User: The target is a DUF4314 domain-containing protein from unclassified Eubacteriales.

Target sequence: MRFPSEKAVEALRKQYPVGARVELVHMDDQYSKLKPGDRGYVEHIDDAGGLHVRWDSGSGLALDFFEDSYRLVTAEELEAEKAQAEQTQEENEDEDELEL

Starting minibinder: SKKDESMYVVIIDIDGFPSMAAVEKKDAEILIKKLGLKLDDDVVPLGLKEKKVLEKFKKELGYKSKKEVKKALKKKGANKVIKELIENIKKEAQ

The predicted pose of the binder on its target:
Amino acid sequence: MRFPSEKAVEALRKQYPVGARVELVHMDDQYSKLKPGDRGYVEHIDDAGGLHVRWDSGSGLALDFFEDSYRLVTAEELEAEKAQAEQTQEENEDEDELEL
Amino acid sequence: SKKDESMYVVIIDIDGFPSMAAVEKKDAEILIKKLGLKLDDDVVPLGLKEKKVLEKFKKELGYKSKKEVKKALKKKGANKVIKELIENIKKEAQ
């Protein structure tokens, strides 16, 4: 079994802090419920370099540093997610208020 | 007692879009030598802001632009991109 060194794990933790928005890039067969493009929030990185994520889907499956691929969601993508969420909320409010 | 099983981290930074790959020590040494990179305590910073490094990276992988590099990292992930880079460098050495 291959592990990152303690210093490599420190580097991972600096790049993927708790609460960071991440996206799954490469699907692993052991993660059949997760799909590329799925997003979640980092919960922590363990001493073996495993990335523990609270996925939007509700899954808590951890990703392996060596076998899996993931990335941070960019600032532009975060802005897009926020804008889409706000648009959906506004549409629901208009429908409830019947502000046609 | 486990040093020869340790993985090194390659941090790929392109326009503030960080990606990370895991590599074996031998492969990290190949990257450092070929691309003129620095080793910092099992971490290999691969900053693609430096024109010289970016051009070598693109050439070894056959990418024509920085945009193509960014797309590949998003689509394939850093592990696969770095594995392909190392494989290409090894083939040149033959």

Reply: All structures and binding effects here are computed predictions, not measurements.

User: The first round changes binder V to L at position 43 and K to E at position 76. With no reliable starting pose, their old contacts are unknown. Is binding tighter?

Reply: No, predicted binding is similar, so the start remains the current lead. L43 meets target K7 and A8, and E76 grazes V25, without evident benefit.

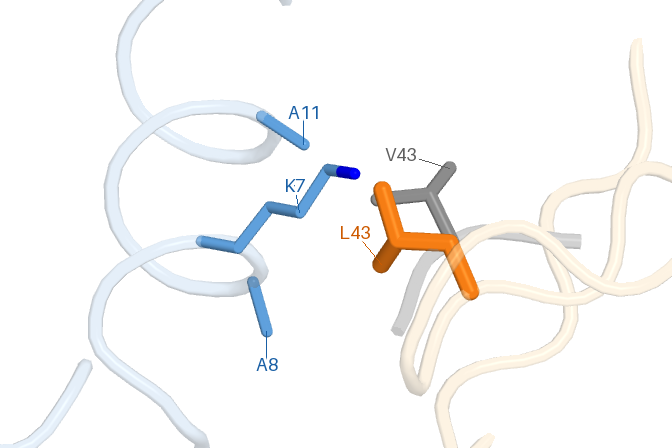
V to L at position 43 (old side chain gray, new orange), with target K7, A8 and A11 (blue). The close-ups each come from a single predicted structure, whose polar contacts are dashed; the text goes by what most predictions agree on, which may be fewer bonds.

User: Would P to D at position 18 and S to M at position 19, in strand 2, hurt the grip?

Reply: No, the predicted grip improves, making this the current lead. D18 hydrogen-bonds to target Q15 and M19 rests against V25; either may anchor the strand.

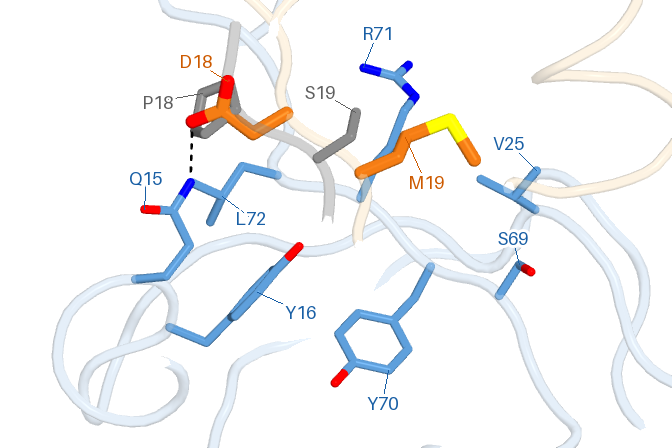
Substitutions at positions 18 and 19, with target Q15 and V25.

User: What is your verdict on F to Y at position 17 and K to H at position 75? F17 lies against target R71; K75 grazes H26.

Reply: A major predicted hindrance. No reliable pose remains, so contacts cannot explain it.

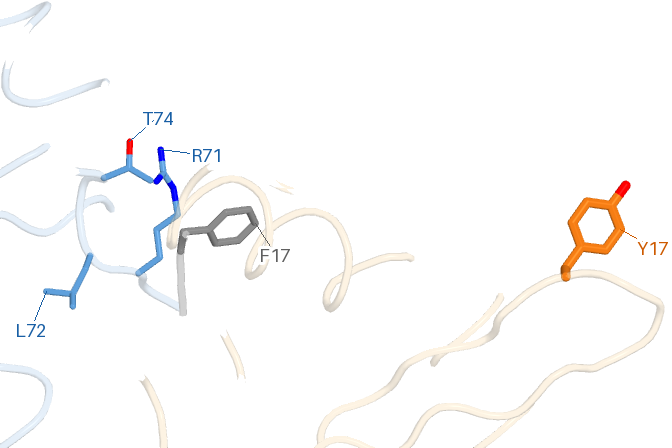
F to Y at position 17, overlaid on the earlier pose, with target R71.

User: Do M to A at position 19 and A to P at position 21 make a better or worse binder? M19 contacts target V25; A21 brushes F65.

Reply: A far worse one, in prediction, with no dependable pose. Alanine may sacrifice packing, or proline may distort strand 2.

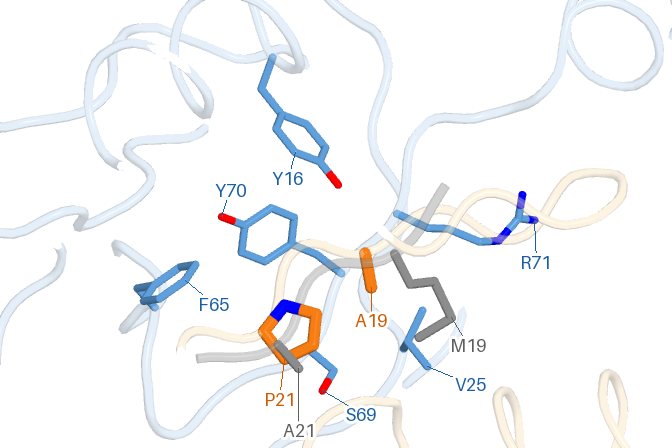
Substitutions at positions 19 and 21, overlaid on the earlier pose, with target V25 and F65.

User: Rate S to V at position 6 and M to L at position 20. S6 touches target S5; M20 touches L12, Q15, Y16 and F65.

Reply: They hurt predicted binding. V6 keeps target S5, but L20 retains only Y16, and binder E24 loses its salt bridge to target R2. Branched leucine may fit this largely hydrophobic patch poorly.

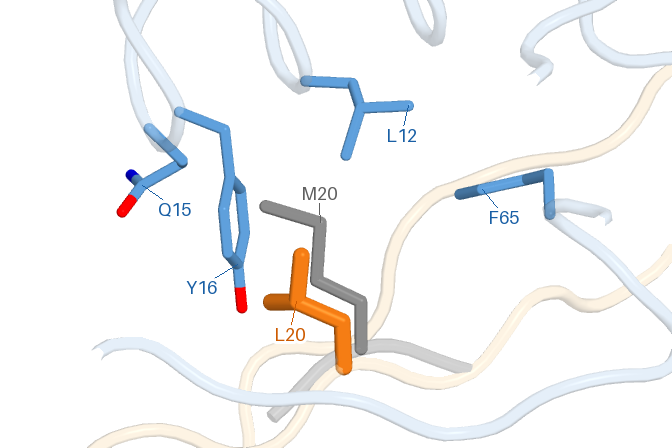
M to L at position 20, with target L12, Y16 and F65.

User: Do E to R at position 5 and M to P at position 20 strengthen binding? Loop residue E5 skims target R2 and F3; M20 covers that same patch.

Reply: Yes, predicted binding is much stronger, and this becomes the current lead. R5 touches target F3 and hydrogen-bonds to the P4 and D47 backbones, while P20 meets L12, Y16 and Y70. Binder D4 gains backbone bonds to target M1 and F3. Loop anchoring and proline's compact ring may both contribute.

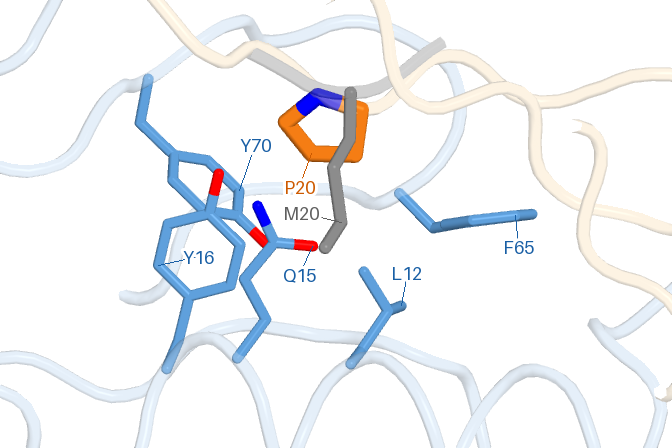
M to P at position 20, with target L12, Y16 and Y70.

User: Is binding tighter with D to K at position 18 and P to D at position 45? D18's backbone bonds to target Y16; P45 has no persistent partner.

Reply: Yes, it is predicted tighter, and both carry forward. K18 keeps that bond, hydrogen-bonds to target Q15, and adds packing and a backbone bond with L72. D45 stays unengaged, so lysine's reach is a plausible but unisolated cause.

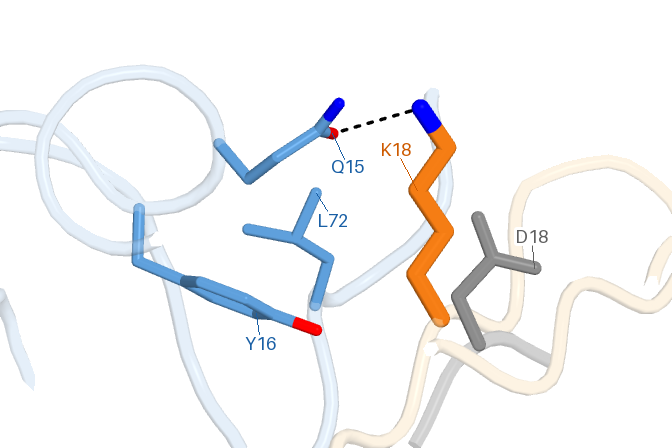
D to K at position 18, with target Q15, Y16 and L72.

User: Would K to V at position 3 and A to I at position 22 weaken the grip? K3 contacts target F3; A22 contacts F65 and F66.

Reply: No, binding is expected to hold steady, and the current lead stays. I22 adds target P4, but binder M7 and V9 lose some packing, perhaps cancelling the gain.

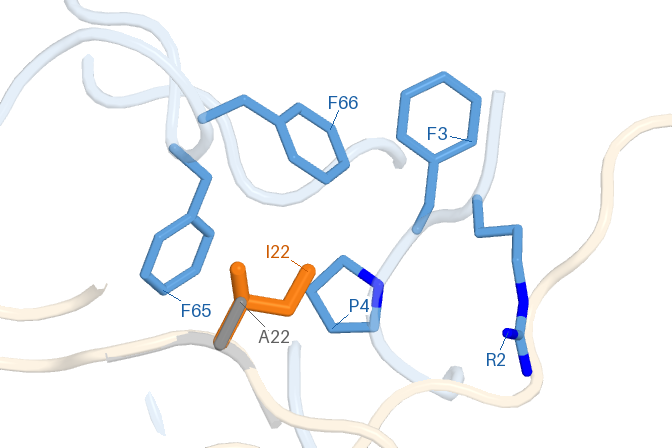
A to I at position 22, with target P4, F65 and F66.

User: Are K to I at position 3 and D to I at position 42 a help or a hindrance? K3 touches target F3; D42 hydrogen-bonds to S5 and touches K7.

Reply: A predicted hindrance. I3 keeps target F3, but I42 disengages, probably because its hydrocarbon side chain cannot hydrogen-bond.

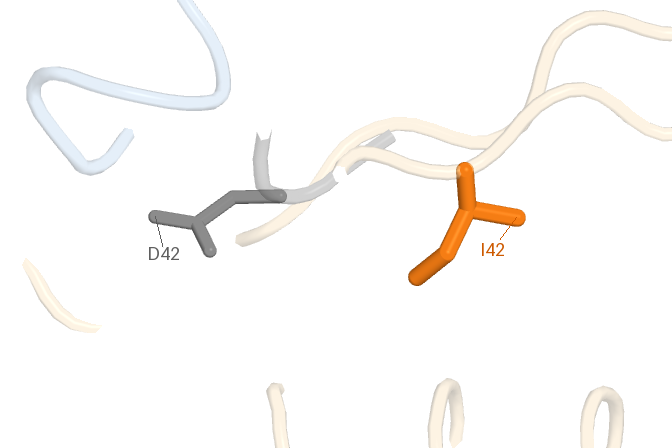
D to I at position 42, with the old binder overlaid on the new pose.

User: Is the binder better or worse with M to F at position 7 and F to V at position 17? M7 contacts target R2, F3 and F66, with backbone bonds to F3 and S5; F17 contacts R71.

Reply: Far worse, as modelled. F7 loses those bonds, and V17 only grazes target T74. A rigid ring may displace the loop, while valine seems too short for target R71.

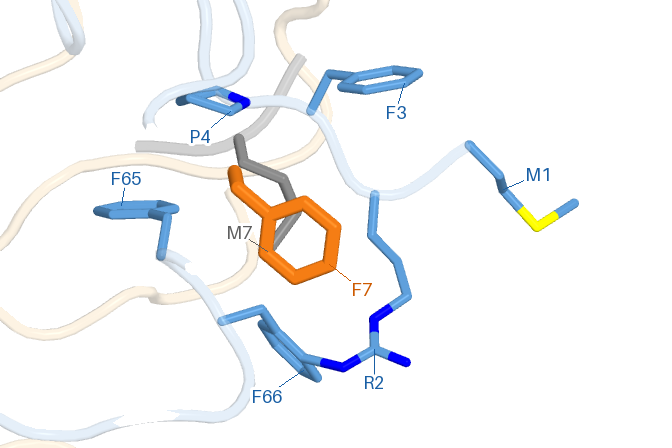
M to F at position 7, with target R2, F3 and F66.

User: Rate L to V at position 73 and N to R at position 79, both in helices. L73 brushes target V25 and H26; N79 hydrogen-bonds to F66's backbone.

Reply: They hurt predicted binding badly. R79 keeps that bond and adds a salt bridge to target E67, V73's contacts are unchanged, and binder I11 loses target Q15. The contacts don't explain so large a drop.

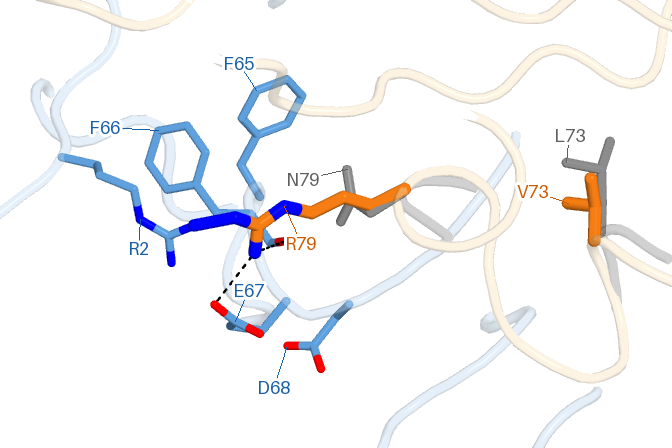
Substitutions at positions 79 and 73, with target F66 and E67.

User: Do A to M at position 22 and K to L at position 74 bring stronger binding? A22 meets target F65 and F66; K74 meets V25.

Reply: No, predicted binding matches the current lead, which stays. M22 adds target F3 and P4, and L74 keeps V25. Packing lost by binder M7, M19 and D41 may offset the additions.

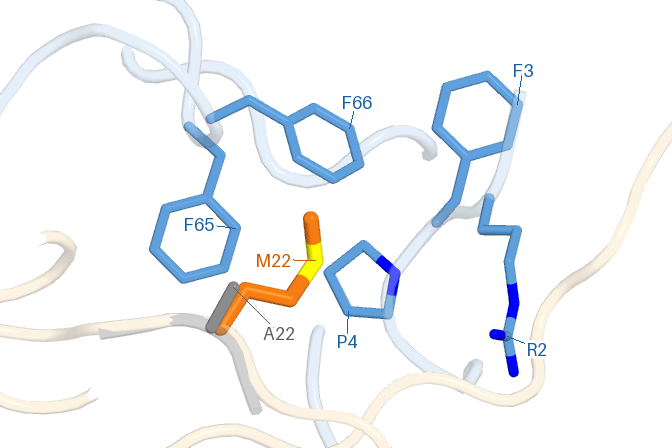
A to M at position 22, with target F3, P4, F65 and F66.

User: Do K to H at position 76 and G to Y at position 77 tighten binding? Both old residues skim target H26, and G77 also skims S69.

Reply: No, predicted binding is far looser. Y77 leans on target H26 and H76 grazes V25, but binder K74 leaves V25 and nears target R71. Charge repulsion or losing glycine's flexibility could be responsible.

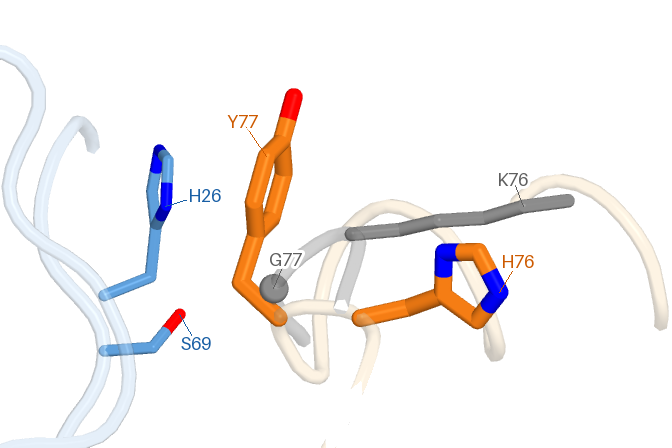
Substitutions at positions 77 and 76, with target H26 and S69.

User: Would I to T at position 11 and K to H at position 18 hurt? I11 touches target Q15; K18 engages Q15, Y16 and L72.

Reply: No, modelled binding holds steady, and neither is kept. T11 hydrogen-bonds to target Q15, and H18 preserves the backbone bonds to Y16 and L72, which may matter more than lysine's charge.

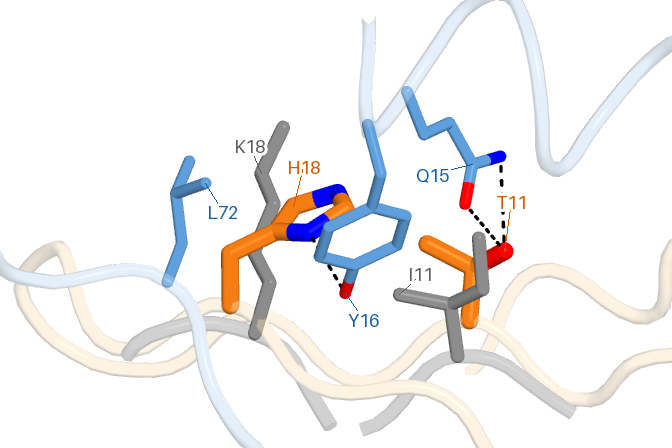
Substitutions at positions 18 and 11, with target Q15, Y16 and L72.

User: Your verdict on V to I at position 9 and P to I at position 20? V9 contacts target A8, L12 and F65; P20 contacts L12, Y16, F65 and Y70.

Reply: A hindrance, by prediction. I9 loses target A8, I20 loses Y16, and binder K18 separates from target L72. Extra bulk may shift strand 2.

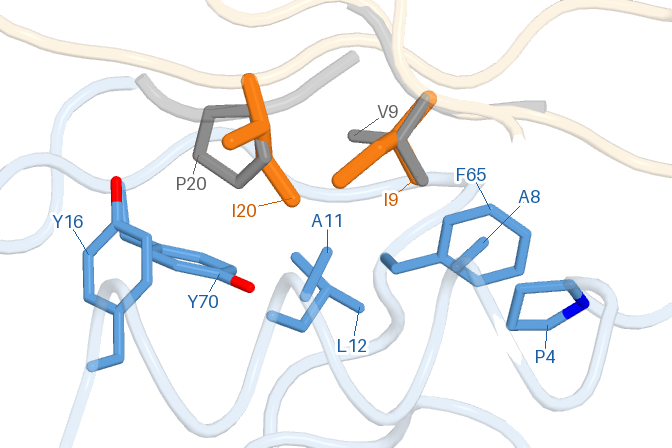
Substitutions at positions 20 and 9, with target L12, F65 and Y70.

User: Do D to Q at position 4 and D to Y at position 42 make it better or worse? D4 touches target R2 and bonds to F3's backbone; D42 engages S5 and K7.

Reply: Much worse, computationally. Q4 merely brushes target F3, and Y42 has no lasting contact. Small acidic residues probably suit the positive target R2 and K7 better.

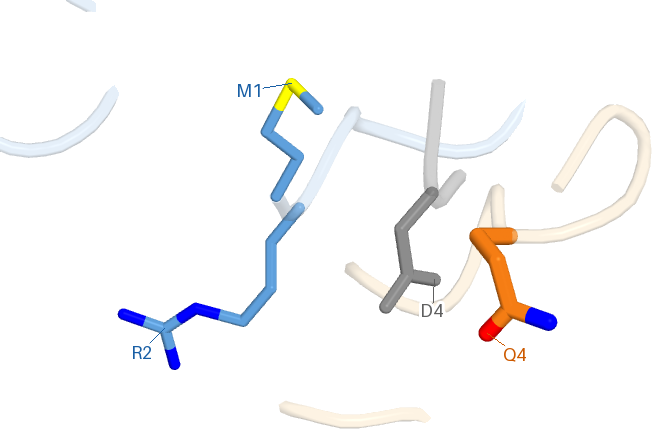
D to Q at position 4, with target M1 and R2.

User: Rate A to P at position 22 and A to P at position 78. A22 touches target F65 and F66; A78's backbone bonds to S69.

Reply: They help predicted binding, giving a new current lead. P22 keeps both phenylalanines, and P78 rests against target S69 without the bond. Contacts explain little; the prolines may stiffen a favorable conformation.

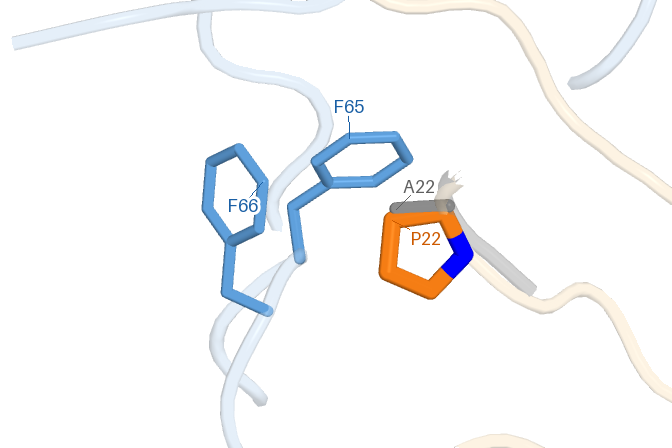
A to P at position 22, with target F65 and F66.

User: Do D to W at position 4 and M to D at position 19 strengthen binding? D4 engages target R2 and F3; M19 now lies against R71.

Reply: No, predicted binding weakens sharply, leaving no trustworthy pose. Tryptophan may crowd the loop, or aspartate may forfeit methionine's packing.

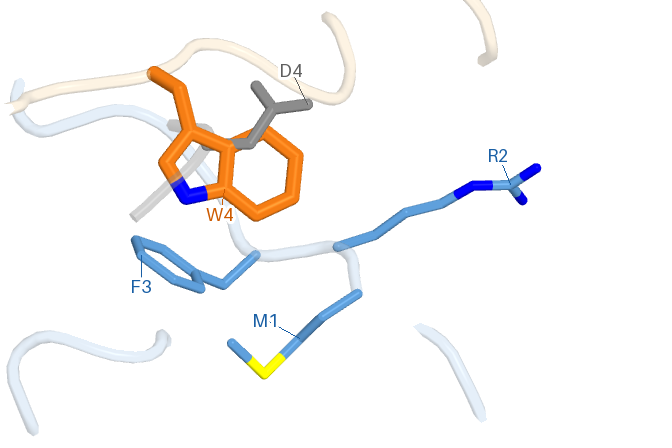
D to W at position 4, with target M1, R2 and F3.

User: Which design is best overall?

Reply: The round 17 design, predicted to bind far better than the start, with a confident interface. It carries the substituted residues R5, K18, M19, P20, P22, D45 and P78.

Final sequence: SKKDRSMYVVIIDIDGFKMPAPVEKKDAEILIKKLGLKLDDDVVDLGLKEKKVLEKFKKELGYKSKKEVKKALKKKGPNKVIKELIENIKKEAQ

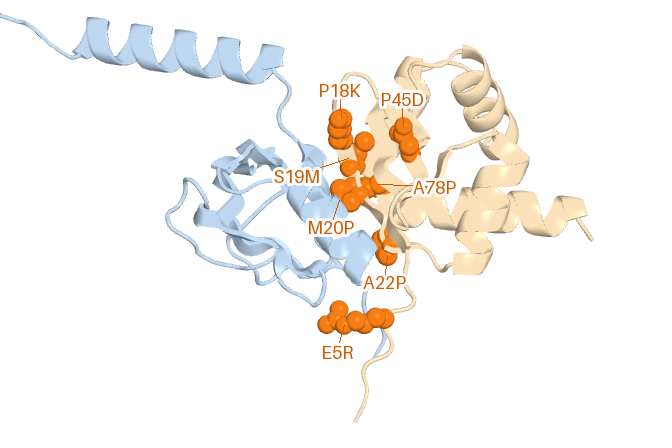
The final complex, with the target pale blue, the binder pale orange and substituted side chains as orange spheres.

User: What does this target want from a binder?

Reply: Paired substitutions leave individual credit uncertain, but the predictions favor compact prolines in strand 2: P20 against target L12, Y16 and Y70, and P22 against F65 and F66. They favor large hydrophobic residues at binder positions 17 and 19, beside target R71, and backbone bonds from position 18, where lysine and histidine both appear acceptable.

In the loops, they favor binder D4, R5 and flexible M7 along the target's N-terminus, with acidic E24 near target R2 and D42 near target S5 and K7.

They disfavor variants that shrink binder positions 17 or 19, put branched residues at 20, replace the aspartates at 4 or 42, or add bulk at 77 or 79, even when new contacts appear.